User: The target is bacterial small ribosomal subunit protein uS17.

Target sequence: MAEEASNSTRNKRKDLTGVVTSRSGDKSVKVTFFYKIAHPAYRKEVKRKTVVHVHDEKNECGVGDKVEIMETRPLSKLKRWRIVRILEKAPTVGV

Starting nanobody (VHH): QVKLQQSGGGLVQPGGSLRLSCAASESSLDIFLMGWYRQAPGNQRELVATITDDGDTNYADSVKGRFTISRDNAKNTVYLQMNNLEPGDTAVYYCNLVVYDEYEGFVHYWGQGTQVTVSS

Structure prediction before any mutation:
């Protein structure tokens, strides 16, 4: 089911998708996402990744989970993101 | 498609050691995260250990200090060294790879499973 953003067209949508790569403490996880940057001088795309510190209020995220995160007010020195939803749980029973 | 080839496992007495391995047969995709999970009969599958392409590791509390995950980037192979095995470690062990795909994003691939049995 495709996500619709019709009611969120206020030019302030900072939703990102990534994978939880570690738990860094109580209610804290690291999430990694990839993006591409074009290098005009070399005429090829260069893949980049960014790790962000994300607040997991419910302690429900596990390593490997595909998650949606959004930018939020600073919750600590490093945490400026929070979990919006878990899009896909890492390994479950059944294929 | 990425295909995984698990090896290792078997029967061992308590206190013994085993080494599991899992190799991707094709490495044209970016394999970002590799890991090991296990499932005992009647239980949910649980995380054992993971390792990123940068070498960051994560371990379940129940195996920390006894198990070591490593990867050989040249062979796209992940290993799990299991020491001081206990009967509670008896389970089917599955390897997992998380591959970044530019169209699908993060995609999980699973091995077929390898039985580890620690008999008292």
């Amino acid at each position: 089911m495709a996500e619709e953003a019709s009611n969120s067209t206020r030019n302030k949508r900072k939703d990102l998708t990534g994978v939880v790569t570690s738990r860094s403490g109580d209610k804290s996880v690291k999430v990694t996402f990839f993006y591409k940057i074009a290098h005009p001088a070399y005429r090829k795309e260069v893949k980049r990744k960014t790790v962000v510190h994300v607040h997991d209020e419910k302690n429900e995220c596990g390593v490997g989970d595909k998650v949606e995160i959004m930018e939020t007010r600073p919750l600590s020195k490093l945490k400026r993101w929070r979990i919006v939803r878990i899009l896909e749980k890492a390994p479950t029973v059944g294929v | 498609q990425v295909k995984l080839q698990q090896s290792g496992g078997g029967l061992v007495q308590p206190g013994g050691s085993l080494r599991l391995s899992c190799a991707a047969s094709e490495s044209s995709l970016d394999i970002f995260l590799m890991g090991w999970y296990r499932q005992a009969p009647g239980n949910q599958r649980e995380l054992v250990a993971t390792i990123t392409d940068d070498g960051d590791t994560n371990y379940a509390d129940s195996v920390k200090g006894r198990f070591t995950i490593s990867r050989d980037n040249a062979k796209n192979t992940v290993y799990l060294q299991m020491n001081n095995l206990e009967p509670g470690d008896t389970a089917v062990y599955y390897c997992n790879l998380v591959v970044y795909d530019e169209y699908e994003g993060f995609v999980h691939y699973w091995g077929q499973g390898t039985q580890v049995t620690v008999s008292s």

Expert: The structures and outcomes discussed here are all computed predictions about the binding interface, not measurements.

User: Numbering each chain sequentially, what does D30Q do in the binder's CDR1?

Expert: D30Q leaves predicted affinity about the same. It replaces a negative charge with a longer, neutral amide, but neither version can be placed reliably on the target, so there are no contacts to interpret. The starting design remains the reference, the best design so far.

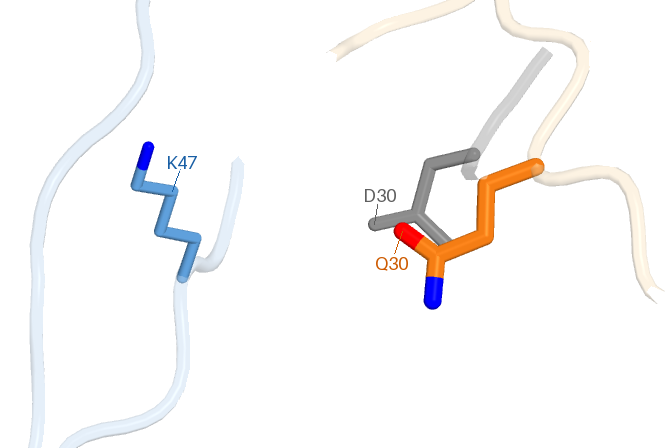
D30Q is shown with target K47, with the old side chain in gray, the new one in orange and the target in blue. The close-ups each come from a single predicted structure, whose polar contacts are dashed; the text counts only contacts that most of the models share.

User: What about D54M in CDR2?

Expert: D54M is expected to hurt, so it is dropped. A small acidic side chain becomes a flexible, hydrophobic one. With the binding mode uncertain both before and after, contacts cannot explain the decline.

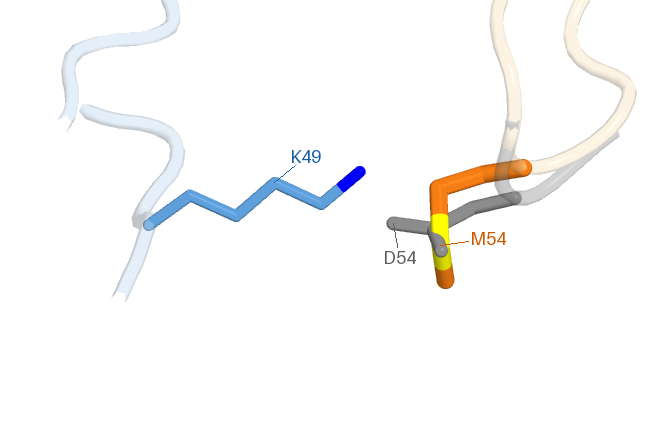
D54M is shown with target K49.

User: How does F32W in CDR1 fare?

Expert: With F32W, the candidate is less likely to bind, by the model. Tryptophan keeps the position aromatic and adds bulk, but neither complex is dependable enough to show whether size is the problem. The starting design is still the reference.

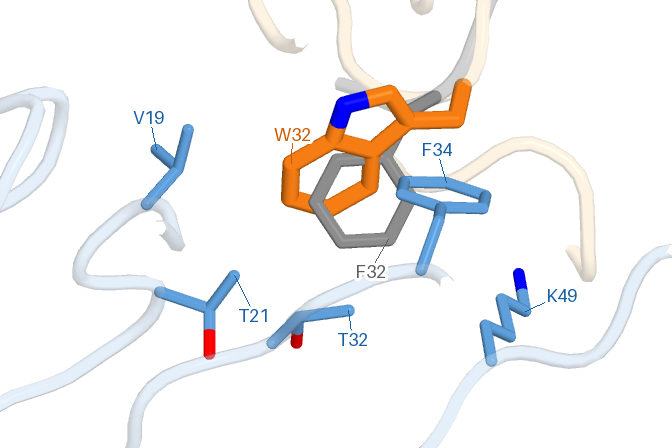
F32W is shown with target V19, T21, T32, F34 and K49.

User: And F106Y in CDR3?

Expert: Predicted affinity rises sharply with F106Y, and this candidate becomes the reference. The nanobody, previously without a clear placement, now settles on the target's strands. Its Y106 lies against target T17, G18, V19 and F34 and hydrogen bonds to the backbone of T17 and F34. Tyrosine adds only a hydroxyl, which plausibly anchors the ring by pairing with exposed backbone groups.

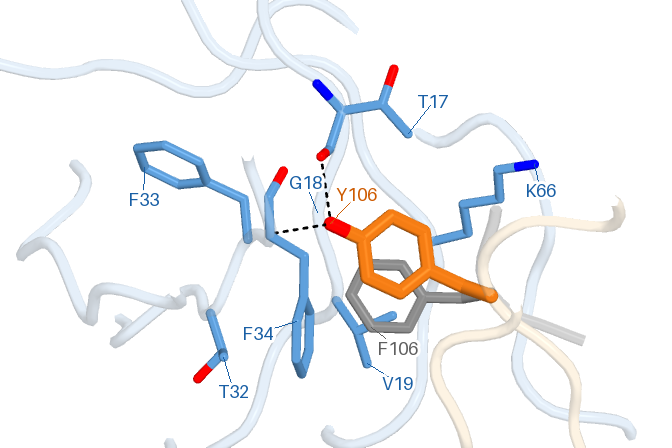
F106Y is shown with target residues including T17, G18, V19 and F34.

User: With that carried forward, what does Y100K do?

Expert: Y100K is predicted to diminish binding greatly and is discarded. In the reference, this CDR3 tyrosine rests against target F34 and K47; with lysine, the whole binding mode becomes uncertain. Losing the ring may remove important packing, and a positive charge beside target K47 could add repulsion.

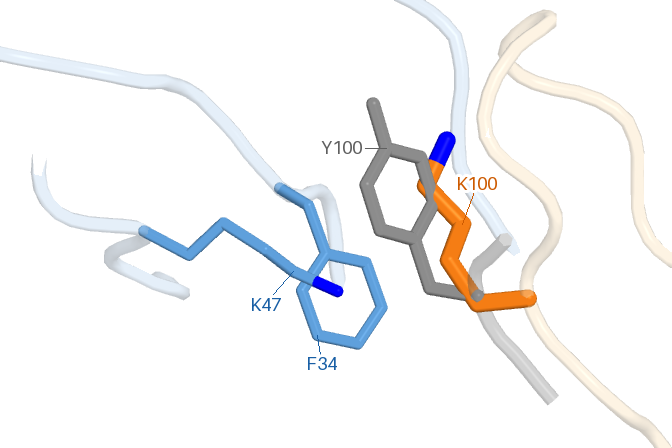
Y100K is shown with target F34 and K47.

User: What about Y100F at the same position?

Expert: Y100F makes little difference to predicted affinity, so the reference keeps Y100. Phenylalanine meets target F34 and K47 just as tyrosine does. This suggests that the ring does the work here and the hydroxyl is dispensable.

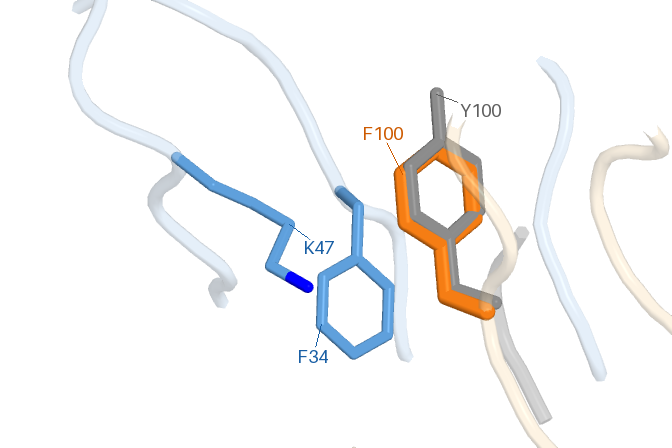
Y100F is shown with target F34 and K47.

User: How does Y106P compare with the reference?

Expert: Predicted affinity falls with Y106P, and tyrosine stays. Proline touches target V19 and K66 but gives up the backbone hydrogen bonds and the packing with T17, G18 and F34. Elsewhere, binder D30 loses its salt bridge to target K47, and binder Y100 loses contact with that lysine. Proline lacks tyrosine's reach and restricts the backbone, so it may also shift how the loop sits.

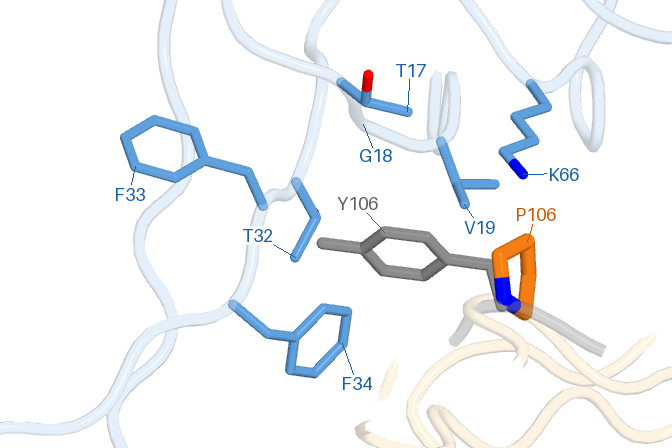
Y106P is shown with target residues including T17, V19, F34 and K66.

User: What happens with D30E?

Expert: D30E is expected to neither help nor hurt, and it is not adopted. Binder D30 forms a salt bridge with target K47, whereas the longer glutamate lies against target F34 instead. Either the new contact compensates, or that salt bridge contributes little.

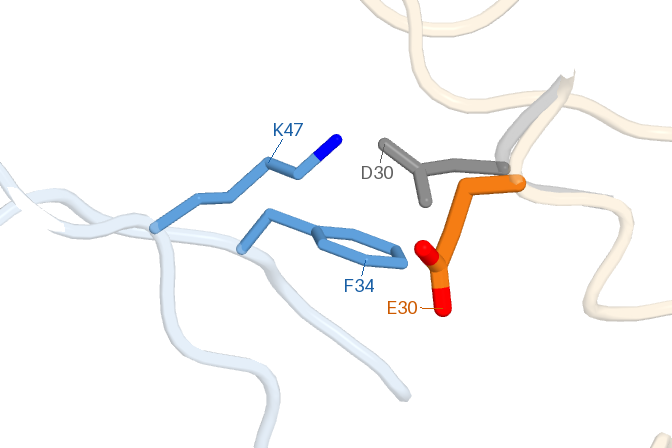
D30E is shown with target F34 and K47.

User: And F32Y?

Expert: F32Y is predicted to diminish binding, so the reference keeps F32. That phenylalanine covers target V19, T21, T32 and F34, and tyrosine retains all but T21. Binder Y106 is affected too: it gains contact with target K66 but loses its packing against G18 and F34 and its hydrogen bond to the F34 backbone. The added hydroxyl seems to fit this largely nonpolar patch poorly, unsettling the neighboring anchor.

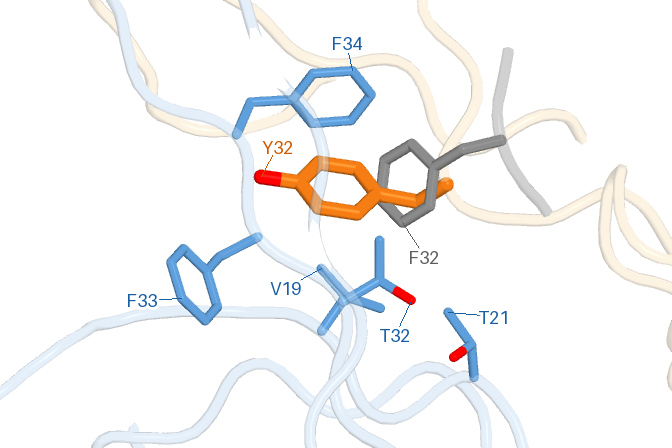
F32Y is shown with target V19, T21, T32, F33 and F34.

User: What does Y100I do?

Expert: Y100I makes the candidate far less likely to bind, by the model, and is set aside. Where tyrosine leans on target F34 and K47, isoleucine leaves the nanobody with no trustworthy placement. Since phenylalanine is tolerated, hydrophobicity alone appears insufficient: a flat ring probably reaches a surface that a shorter, branched side chain cannot.

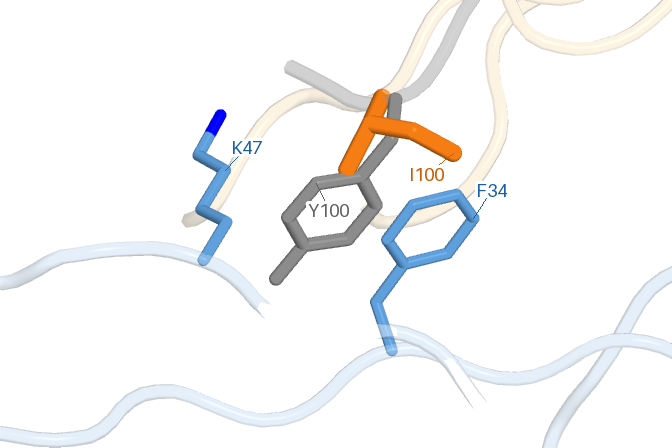
Y100I is shown with target F34 and K47.

User: How about L33Q in CDR1?

Expert: Predicted affinity falls steeply with L33Q, so leucine stays. Binder L33 nestles against target T21 and V63, and with glutamine the model no longer finds a convincing arrangement. A polar amide is probably a poor partner for the methyl groups of those target residues.

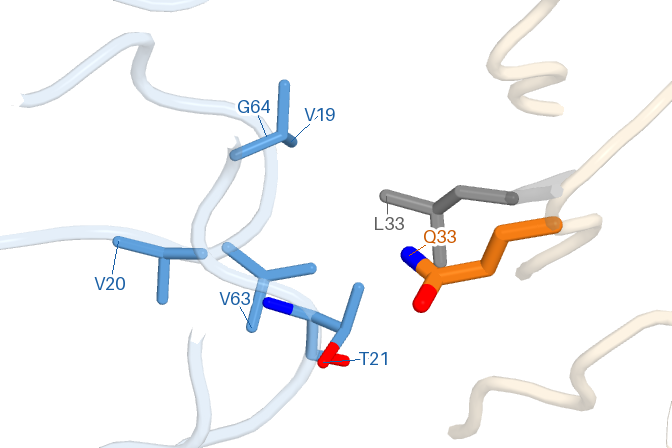
L33Q is shown with target V19, V20, T21, V63 and G64.

User: What is the effect of D53Y in CDR2?

Expert: D53Y is expected to hurt and is not kept. It trades a salt bridge with target K49 for packing against T32, K49 and V51. Binder I31 gains a backbone hydrogen bond to target K49, while binder F32 picks up target F33 and K49 but leaves T21. In CDR3, Y100 loses target K47 and E102 loses target K36. The added contacts apparently do not repay the lost charge pair and the rearrangement around it.

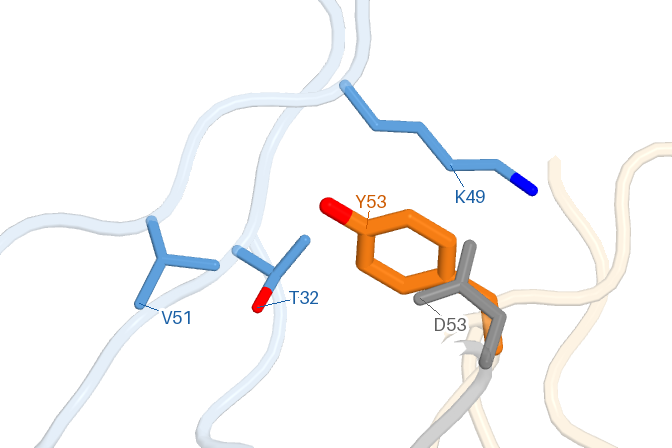
D53Y is shown with target T32, K49 and V51.

User: And Y106Q?

Expert: Y106Q lowers predicted affinity, leaving the reference as it is. Like proline, glutamine touches target V19 and K66 without reproducing tyrosine's backbone hydrogen bonds. Binder F32 also loses target T21, and binder H108 loses its hydrogen bond and packing with target G64, although binder Y37 gains target T92. Polarity alone seems inadequate without a ring to position it. The contacts do not explain why glutamine and proline allow a defined binding mode when the original phenylalanine does not.

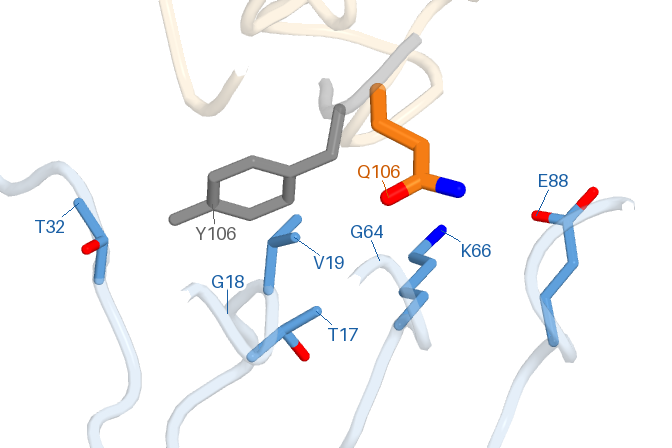
Y106Q is shown with target residues including T17, V19, G64 and K66.

User: What does H108Y do in CDR3?

Expert: H108Y is predicted to boost binding, and the reference now carries F106Y+H108Y. Both histidine and tyrosine hydrogen bond to the backbone of target G64, but the packing moves from target G64, A90 and P91 to V93. The larger ring may find a better hydrophobic partner in that valine while preserving the polar link.

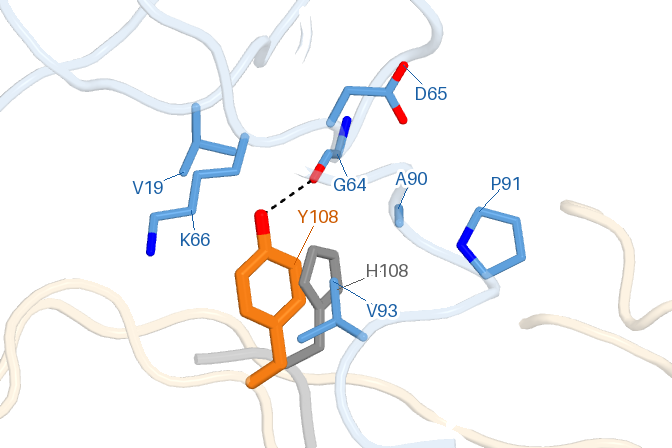
H108Y is shown with target residues including G64, A90, P91 and V93.

User: On that background, how does Y100W fare?

Expert: Predicted affinity holds about level with Y100W, so Y100 remains. Tryptophan keeps the contacts with target F34 and K47 and extends to K36, with no clear benefit. This fits a position that needs an aromatic face but tolerates different ring sizes.

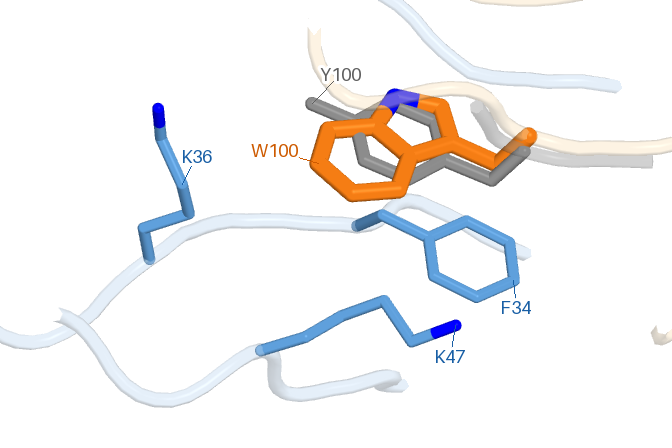
Y100W is shown with target F34, K36 and K47.

User: What about E102D in CDR3?

Expert: The E102D candidate is about as likely to bind as the reference, by the model, and does not replace it. Glutamate only grazes target K36, while the shorter aspartate forms a salt bridge with target K47. The new pair may bring little because charged groups must give up favorable interactions with water to meet.

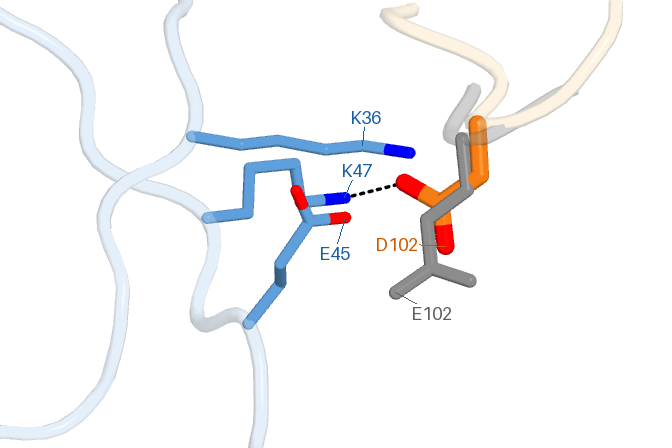
E102D is shown with target K36, E45 and K47.

User: And Y108F?

Expert: Y108F is expected to hurt, so tyrosine is retained. Phenylalanine sits against target G64 and K66, losing both the hydrogen bond to the G64 backbone and the contact with V93. Binder Y37, in the framework, also loses target P91. The hydroxyl probably holds the ring in a useful orientation.

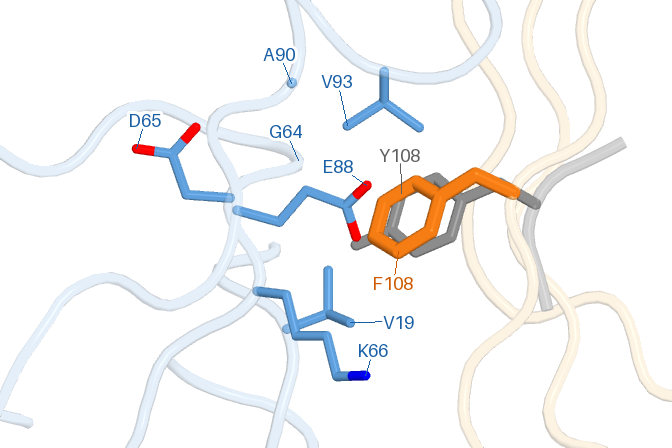
Y108F is shown with target residues including G64, K66 and V93.

User: Which design comes out best overall, and what does this target want from a binder?

Expert: The best is F106Y+H108Y, with predicted affinity far above that of the start, though confidence in its modelled interface is only moderate.

Final sequence: QVKLQQSGGGLVQPGGSLRLSCAASESSLDIFLMGWYRQAPGNQRELVATITDDGDTNYADSVKGRFTISRDNAKNTVYLQMNNLEPGDTAVYYCNLVVYDEYEGYVYYWGQGTQVTVSS

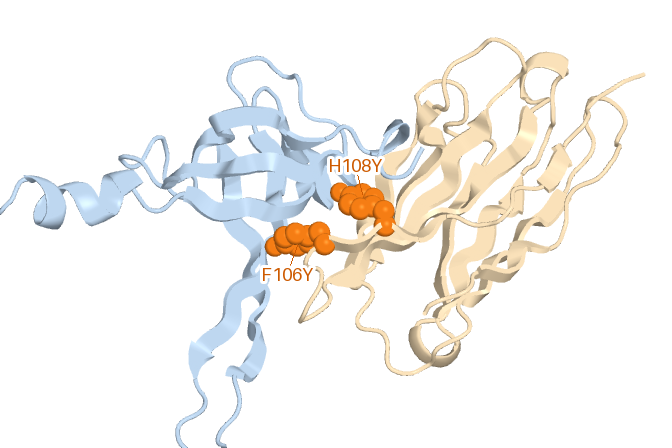
The whole final complex is shown with the target in pale blue, the binder in pale orange and the side chains of F106Y+H108Y as orange spheres.

The predictions favor tyrosine at binder positions 106 and 108, where it combines ring packing with hydrogen bonds to the target's backbone, at T17 and F34 for Y106 and at G64 for Y108. They also favor nonpolar side chains in CDR1, with F32 over target V19, T21, T32 and F34, and L33 against target T21 and V63. Binder position 100 appears to need an aromatic ring beside target F34 and K47, with tyrosine, phenylalanine and tryptophan serving about equally.

Among the charges, the predictions support keeping binder D53 paired with target K49, while either acidic residue serves at binder positions 30 and 102. The binder's framework residues Y37, R45 and W110 meet the target's C-terminal stretch, and its CDR2 also touches target T21, S22 and V63, but no candidate tests those contacts directly.

For predicted binding, the changes to avoid are removing the ring at binder position 100, replacing tyrosine at 106 or 108, adding polarity at 32 or 33, and trading the salt bridge at 53 for aromatic bulk.